# Engineering an antibody against 4a-hydroxytetrahydrobiopterin dehydratase

The surface this antibody Fv covers on 4a-hydroxytetrahydrobiopterin dehydratase from Paracoccaceae is largely helical and rich in glutamate. It joins a segment near the N terminus, a central helix and its following loop, and helices near the C terminus. Every structure and binding outcome here is computed, and none has been measured.

Target sequence: MTAVCLPCSEATPRLVPDDCRARMGGLHSDWVLDPAATCITRSFAFKGFAKPVQLANLCAWYAEKSGHHPDIAFGWGYARVTYTTHEIGGLSEVDFATAEGLDRLLA

Starting design: VH: QVQLKQSGPGLVQPSQSLSITCTVSGFSLTDYGVHWVRQSPGKGLEWLGVIQEGGWKEYNTPFTSRLSINKDNSKSQVFFKMNSLQSNDTAIYYCARTLKSGLNLFLYWGQGTLVTVSA VL: DILLTQSPVILSVSPGERVSFSCRASQSVGGLLHWYQQRTNGSPRLLIKYTKYLASGIPSRFSGSGSGTDFTLSINSVESEDIADYYCQQSYDFPVTFGAGTKLELK

Predicted starting complex, target first:
């Protein structure tokens, strides 16, 4: 009987892949879960460079406000935002709640 | 070991200001947000605000005009100031630290500062 | 603001009985629902994080379940040291909110 909670420390619990897949339904349809269920990514397409930069700055601002920071990539015509919980090497409730919050901010 | 130790007065006159210092040890203020929560007979546990590790501040809406949370990372101190206290601000005031990756839930709490606003 | 409604206000039980505490949210909070114990003259103590995960040092007689809007804290065999107030708290969105609490007392 292994009822011992592996994230019983200060770390946030890691979600199992089935829970991650179930949580995707609460997000904007552009969010993509990686096959290993370790991160979620939303990609944006734009014309030019100004909108990608604006999106990146908004995400950075939101990261400071929420206290949970994504990886942000952007360039001419695109931006990508990736959430993961680095300390656990995977996804947690915080990743999904933060992604939901970003969706609301962008809606 | 993680500790949050609070200072501050117990009795405050109406319309005056409240100042509480939360001195932390066992962790860096550059790694964790610190929240303030109060507990009163009338409203129970009530979240007041947070100062995040990067310095971002979020205040509960009723307090935005009179609450100020600041910190000094090098002194390991968080400063809570609330102006214009009234009798319904009588409460125990807590500072609390979250999990690093589990934002906005409170694993470590200060001992509390009882603040009484005279009627 | 997300309202958390706890019921009942008071639970009176005999030692060794199973007891359950209810918390209902005014909107979905996903799995971001947490439980605290507060003994007389004490600071709140985290019991359950993220609906079902025991915090460090919490006895296995405590458990949590639920999702979305309906959550339950259970003690499978109440002990005298469990006399306390119990609060739920959501971390889904700002402002962070707490329930009004349920007092556990022994008959």
């Amino acid at each position: 009987m292994t009822a011992v909670c592996l994230p019983c420390s200060e770390a946030t619990p890691r979600l199992v892949p089935d829970d991650c897949r179930a949580r995707m339904g609460g997000l904007h349809s552009d969010w993509v879960l990686d096959p290993a269920a370790t991160c979620i990514t939303r990609s944006f397409a734009f014309k030019g460079f100004a909108k990608p930069v604006q999106l990146a700055n908004l995400c950075a601002w939101y990261a400071e406000k929420s206290g949970h920071h994504p990886d942000i990539a952007f360039g001419w015509g695109y931006a990508r935002v990736t959430y993961t919980t680095h300390e656990i090497g995977g996804l947690s409730e915080v990743d999904f709640a933060t992604a939901e919050g970003l969706d609301r901010l962008l809606a | 070991q993680v500790q949050l130790k609070q200072s501050g007065p117990g009795l405050v006159q109406p319309s005056q200001s409240l100042s509480i210092t939360c001195t932390v040890s066992g962790f860096s203020l550059t790694d964790y947000g610190v929240h303030w929560v109060r507990q009163s007979p009338g409203k129970g546990l009530e979240w007041l605000g947070v100062i995040q590790e990067g310095g971002w501040k979020e205040y509960n809406t009723p307090f935005t005009s009179r609450l100020s949370i600041n910190k000094d990372n090098s002194k390991s101190q968080v400063f809570f100031k609330m102006n214009s206290l009234q009798s319904n601000d009588t409460a125990i005031y807590y500072c609390a630290r979250t999990l690093k990756s589990g934002l906005n839930l409170f694993l470590y709490w200060g001992q509390g500062t009882l603040v009484t606003v005279s009627a | 603001d997300i309202l958390l409604t706890q019921s009942p206000v008071i639970l009176s039980v005999s030692p060794g009985e199973r007891v359950s505490f209810s918390c209902r949210a005014s909107q979905s909070v996903g799995g971001l629902l947490h439980w605290y114990q507060q003994r007389t003259n004490g600071s709140p103590r985290l019991l359950i994080k993220y609906t079902k995960y025991l915090a460090s040092g919490i006895p296995s007689r405590f458990s949590g379940s639920g999702s979305g809007t309906d959550f339950t804290l259970s003690i499978n065999s109440v002990e005298s040291e469990d006399i306390a107030d119990y609060y739920c708290q959501q971390s889904y969105d700002f402002p962070v909110t707490f329930g009004a609490g349920t007092k556990l007392e022994l008959k």

Numbering is sequential along each chain. Antibody residues are marked heavy or light, and unmarked residues belong to the target. Each mutant is built from, and compared with, the best design so far.

## Heavy V34L/F106I and light A55D

This mutant is predicted to strengthen binding and is carried forward. Light D55, in CDR-L2, brings a polar group just within reach of target S9. Neither heavy position contacts the target steadily, so new contacts elsewhere, including a backbone hydrogen bond from heavy K100 to T12, may reflect loops settling differently.

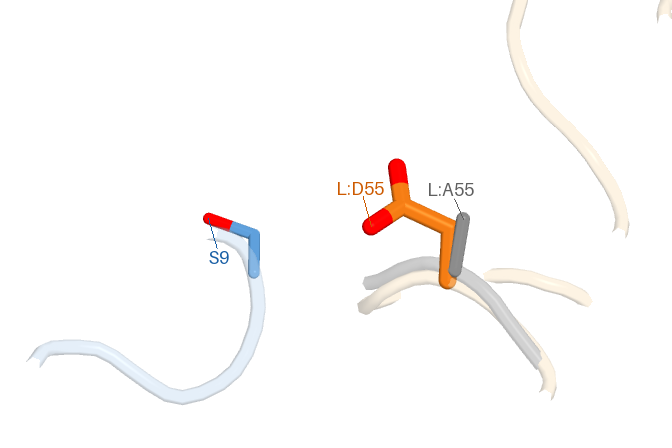
Light A55D beside target S9, with the old side chain gray, the new one orange and the target blue. Only one of the repeated predictions is pictured each time, with dashes for its possible hydrogen bonds; the text follows the consensus of the predictions, so the two can differ.

## Heavy S101V and light Y50S

Predicted binding is essentially unchanged, and the pair is set aside. In CDR-H3, heavy V101 trades hydrogen bonds for packing against T12, T85, E87 and V94. Light S50 gives up the tyrosine's broad contact and only grazes P13. A gain may be offsetting a loss.

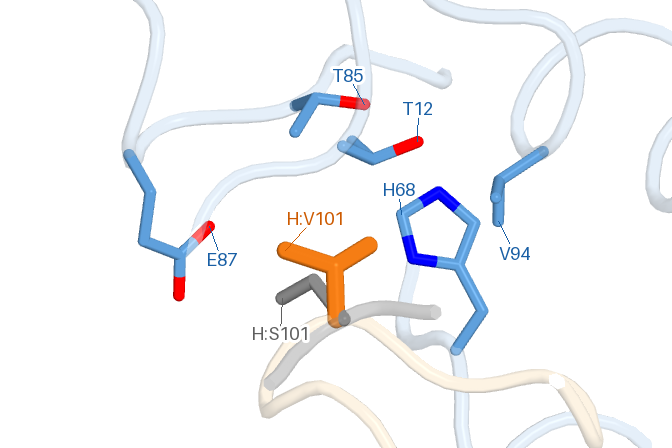
Heavy S101V among target T12, H68, T85, E87 and V94.

## Heavy G54D/L99F/S101H

Together, these mutations are predicted to weaken binding. Heavy D54 puts a negative charge near target E64, and heavy F99 lies against S9 and E10 where leucine met E10 and T12. Heavy H101 loses serine's hydrogen bonds to T12 and E87. Repulsion and lost bonds could both contribute.

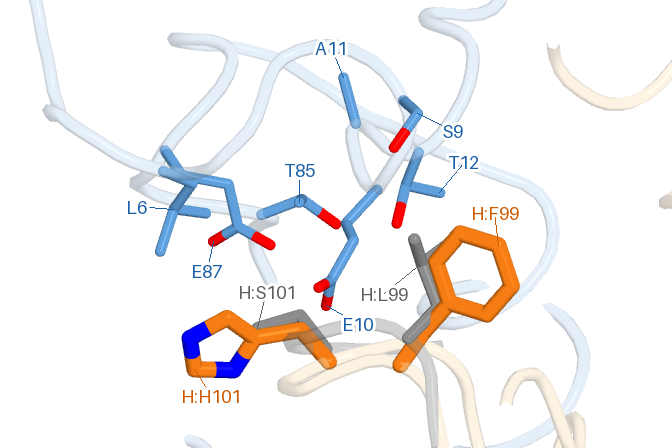
Heavy L99F/S101H near target S9, E10, T12 and E87.

## Heavy L99K and light L32Y

The pair is predicted to weaken binding greatly. Both residues actually gain hydrogen bonds, heavy K99 to the S9 backbone and light Y32 to A97 and E100. The cost may lie nearby, where heavy K100 and heavy Y108 lose their bonds to T12 and E10, respectively.

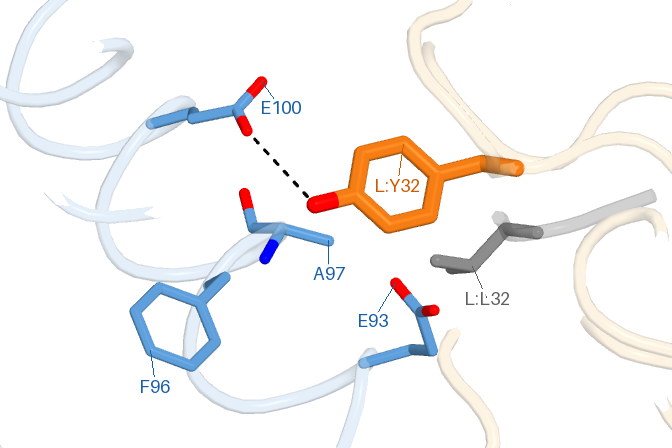
Light L32Y beside target E93, F96, A97 and E100.

## Heavy W56Q/L107N and light L32H

Binding is predicted to weaken sharply. Previously, heavy W56 covered W61, E64 and K65, heavy L107 met E10, and light L32 rested against E93 and A97. Making all three more polar may remove useful packing, but the mutant cannot be placed reliably, so its contacts are unknown.

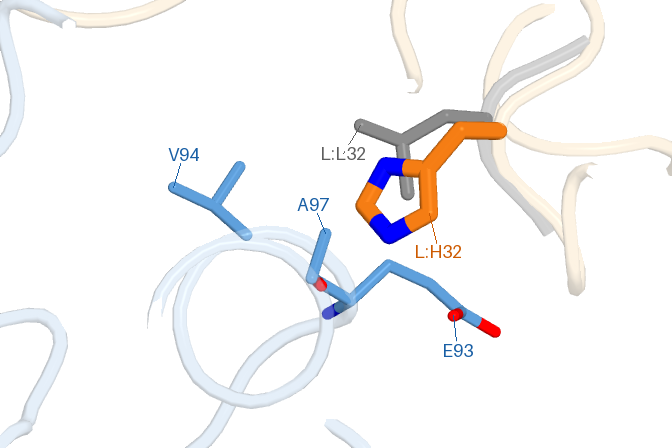
Light L32H overlaid on the earlier design's pose, near target E93, V94 and A97.

## Heavy E53M and light D93Q/F94Y

These mutations are predicted to strengthen binding, and all are kept. In CDR-H2, heavy M53 lays its flexible, nonpolar side chain against loop residues G67 and H69, which glutamate hardly reached. In CDR-L3, the hydroxyl of light Y94 adds a hydrogen bond to the K65 backbone, while light Q93 remains at the fringe of R104. Either new contact could explain the gain.

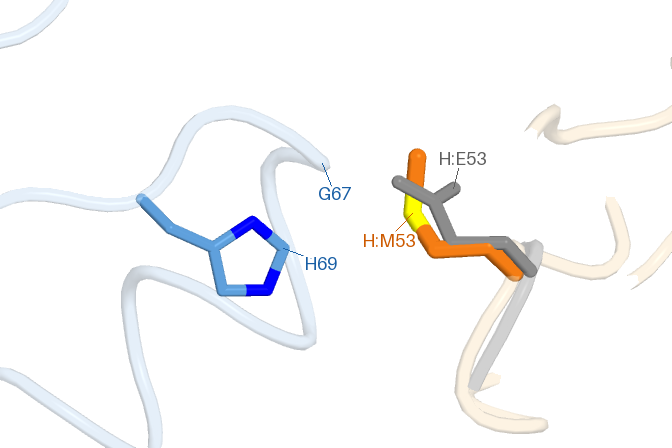
Heavy E53M beside target G67 and H69.

## Heavy K57I/L107A

Little changes in predicted binding, so the best design so far stands. Heavy position 57 has no lasting target contact with either side chain. Heavy A107 loses leucine's packing on E10, which suggests that this contact is dispensable here.

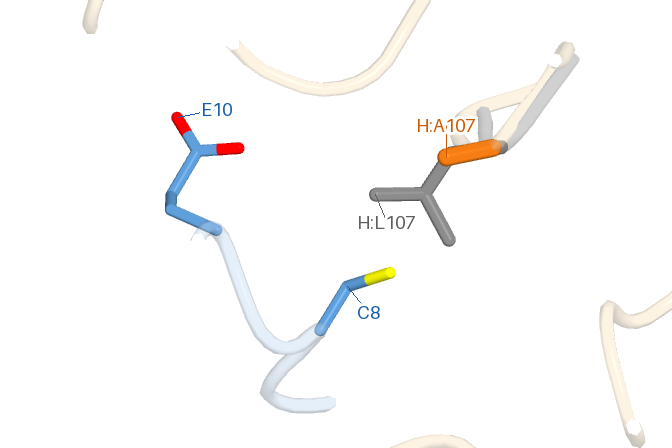
Heavy L107A near target C8 and E10.

## Heavy G54R/L103S and light Q93F

This combination is predicted to weaken binding substantially. Heavy R54 gains packing against E64, and light F93 against R104. However, heavy S103 loses most of leucine's contact with S66 and V94, and two CDR-H3 backbone bonds to T12 disappear. The leucine may help seat that loop.

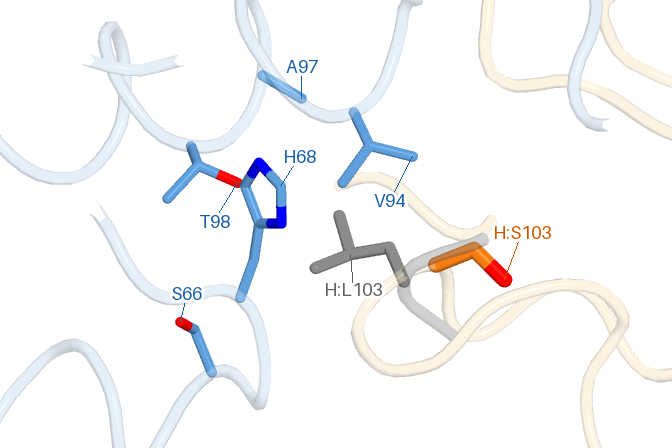
Heavy L103S among target S66, H68, V94, A97 and T98.

## Heavy G102R/L103F and light Y50D

The prediction is for greatly weakened binding. Light D50 loses the ring's contacts with T12 and V94 and sets a carboxylate beside acidic E93. Both enlarged heavy residues pack against the target, but heavy K100 and heavy S101 lose their backbone bonds to T12, perhaps because the bulk displaces CDR-H3.

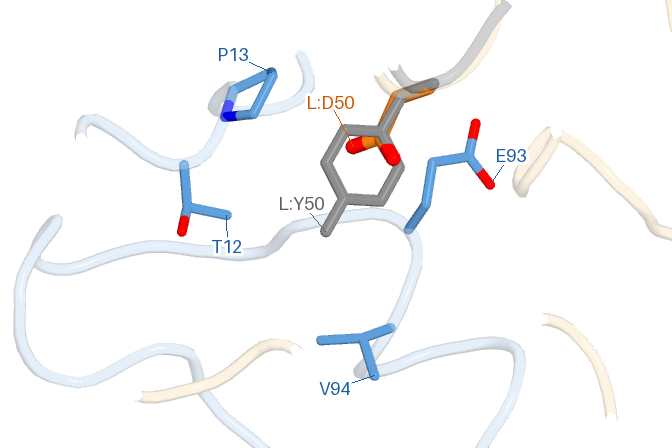
Light Y50D near target T12, P13, E93 and V94.

## Heavy K100F and light L32Y/Y94S

These changes are predicted to weaken binding severely. They alter three contact sites: heavy K100 at T12 and E87, light L32 at E93 and A97, and light Y94 at K65. No dependable pose emerges to explain the loss, though both mutants containing light L32Y have now fared poorly.

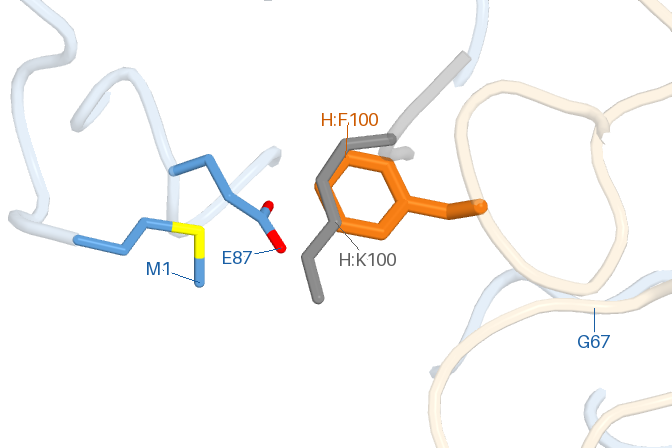
Heavy K100F overlaid on the earlier design's pose, near target M1, G67 and E87.

## Heavy L99A and light Y94M

Binding is predicted to strengthen, making this the best design so far. Both positions lose contact: heavy A99 leaves T12 and only brushes E10, while light M94 gives up the hydrogen bond to K65. Their neighbors may benefit from the room, since heavy K100 gains packing and a backbone bond with E10, and heavy Q52 regains a bond to the K65 backbone.

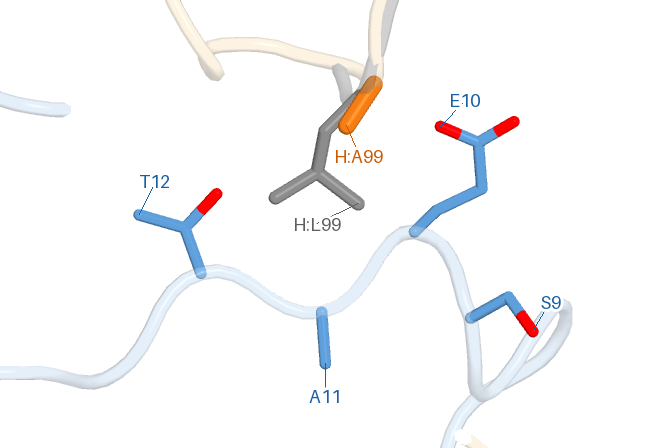
Heavy L99A beside target S9, E10, A11 and T12.

## Heavy L107A and light G31A/D55A

This mutant is predicted to weaken binding markedly. Light A31 packs against E93 but loses glycine's backbone hydrogen bond to it, and light A55 cannot keep aspartate's bond to S9. Heavy A107 withdraws from S9 and E10. Its earlier tolerance points toward the light mutations, although the background has changed.

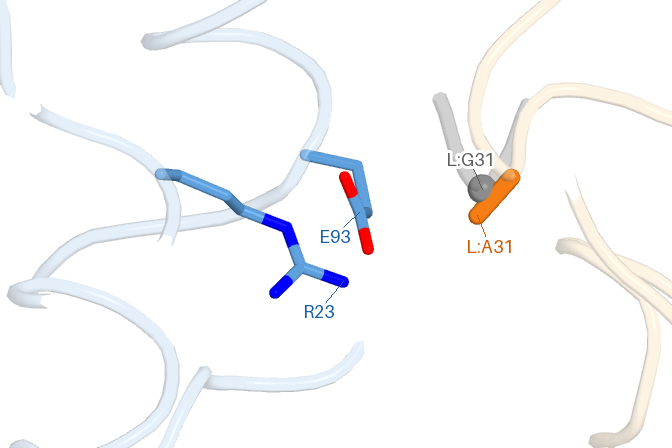
Light G31A near target R23 and E93.

## Heavy R97H and light D55P

A large weakening of binding is predicted. The shorter, mostly neutral heavy H97 loses arginine's salt bridge to E10, and light P55 loses the hydrogen bond to S9. The pose also shifts, plausibly because two holds on the same target segment disappear together.

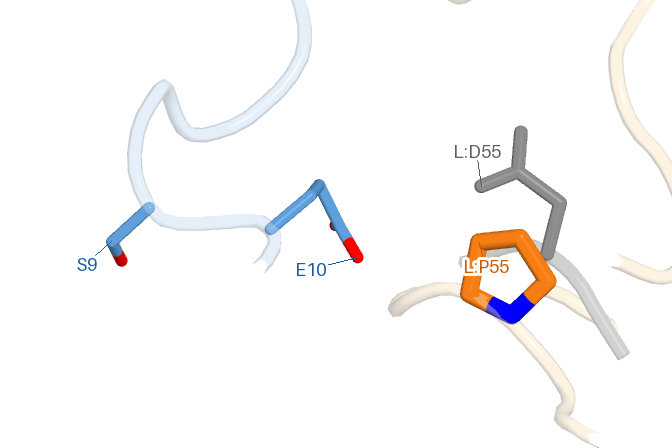
Light D55P beside target S9 and E10.

## Heavy R97H/G102M

These two mutations are predicted to weaken binding greatly. Where glycine only skimmed V94, heavy M102 gains packing and a backbone hydrogen bond with S66. Yet the E10 salt bridge is again missing, as are the contacts of heavy K100 with E10. Two poor mutants sharing heavy R97H implicate the arginine, though neither isolates it.

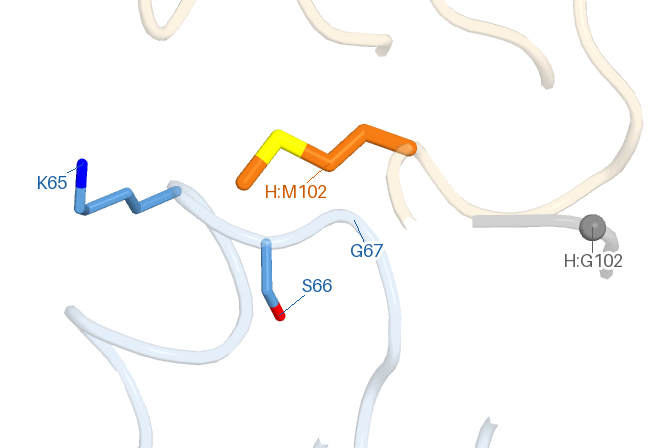
Heavy G102M near target K65, S66 and G67, with the old binder overlaid on the new pose.

## Heavy Y32V and light G30S/Y53W

Here binding is predicted to weaken. Light S30 gains a hydrogen bond to R23, and light W53 extends its packing from P13 to V4 and L6. Heavy V32 loses a marginal contact with E10. Lost backbone bonds, from heavy K100 to T12 and light G31 to E93, may outweigh the additions.

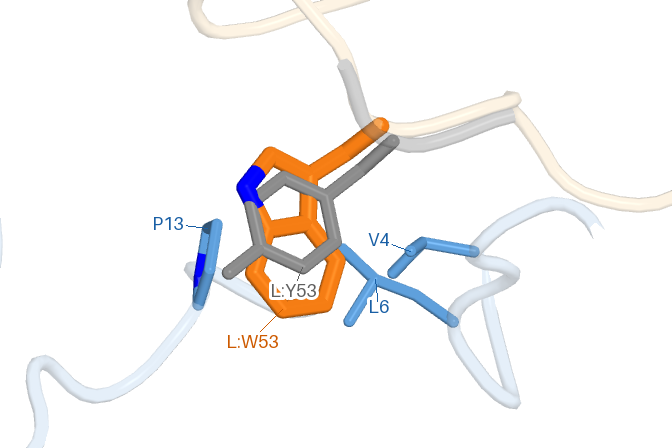
Light Y53W beside target V4, L6 and P13.

## Heavy M53E and light G30L/Q93D

Binding is predicted to hold roughly steady, and the mutant is not kept. Heavy E53 surrenders most of methionine's packing on G67 and H69. Possibly in compensation, light L30 reaches F96, A97 and E100, while light D93 replaces a hydrogen bond to R104 with a salt bridge.

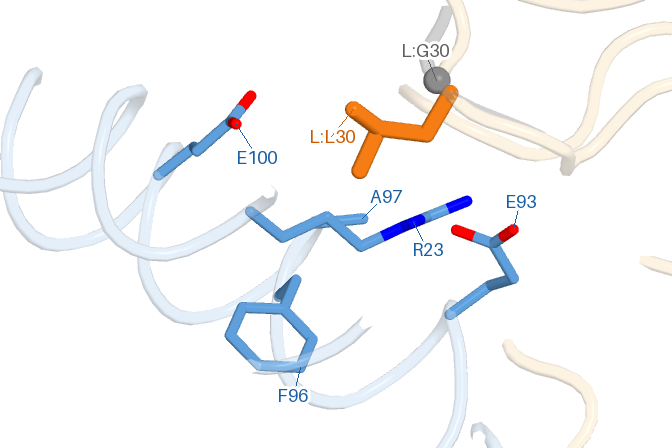
Light G30L among target R23, E93, F96, A97 and E100.

## Heavy Y32F and light Y92E

This pair is predicted to weaken binding sharply. Heavy F32 keeps the same faint contact with E10, making the light mutation the likelier cause. Light Y92 packed against A97 and E100 and hydrogen-bonded to E100 and R104. Glutamate forms a salt bridge with R104, but sacrifices the packing and brings like charge close to E100.

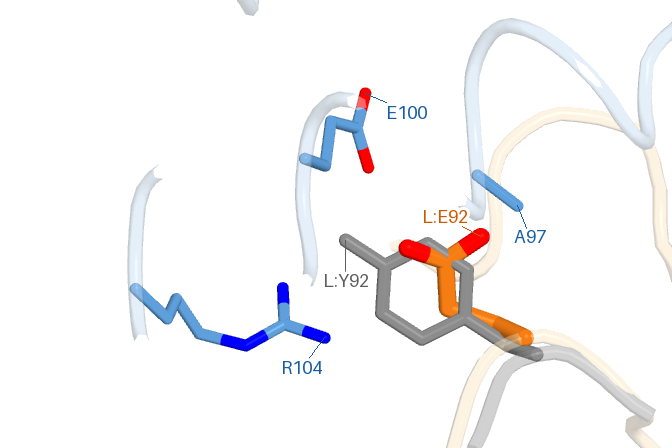
Light Y92E beside target A97, E100 and R104.

## Heavy V34L/E53M/L99A/F106I and light A55D/D93Q/F94M

The best design overall carries these seven mutations. Together they are predicted to strengthen binding greatly over the start, and the interface is modelled with confidence.

Final design: VH: QVQLKQSGPGLVQPSQSLSITCTVSGFSLTDYGLHWVRQSPGKGLEWLGVIQMGGWKEYNTPFTSRLSINKDNSKSQVFFKMNSLQSNDTAIYYCARTAKSGLNLILYWGQGTLVTVSA VL: DILLTQSPVILSVSPGERVSFSCRASQSVGGLLHWYQQRTNGSPRLLIKYTKYLDSGIPSRFSGSGSGTDFTLSINSVESEDIADYYCQQSYQMPVTFGAGTKLELK

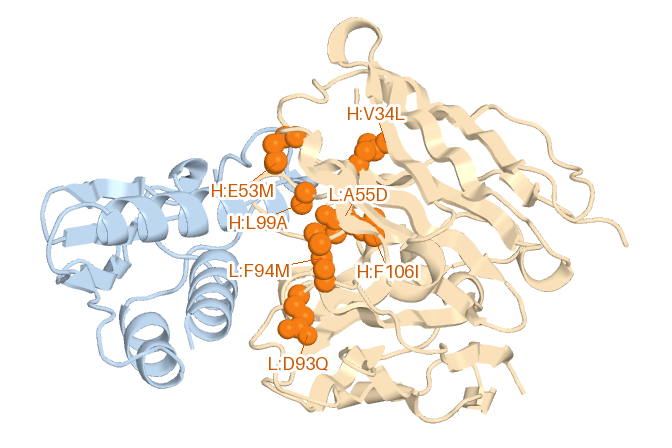
The final complex, with the target pale blue, the binder pale orange and side chains that differ from the start as orange spheres.

## What this target wants from a binder

Along target residues C8 to P13, the predictions favor a polar network: arginine at heavy 97 for E10, aspartate at light 55 for S9, light K49 bonding to the target backbone, and the heavy K100 backbone bonding to E10 and T12. A small residue at heavy 99 appears to suit this arrangement, while light Y50 and light Y53 cover P13.

Around the central helix and loop, the favored design uses aromatic heavy W56 and nonpolar heavy M53 for packing, with polar heavy Q52 and acidic heavy E58 holding K65. On the C-terminal side, it keeps leucines at heavy 103 and light 32, glycine at light 31, and a tyrosine at light 92 that bridges E100 and R104.

The predictions disfavor new carboxylates beside E64, E93 or E100, rings at light 32, and bulk at heavy 99 or 102. These preferences are inferred from combined mutations, but one pattern recurs: added contacts often fail to make up for lost hydrogen bonds.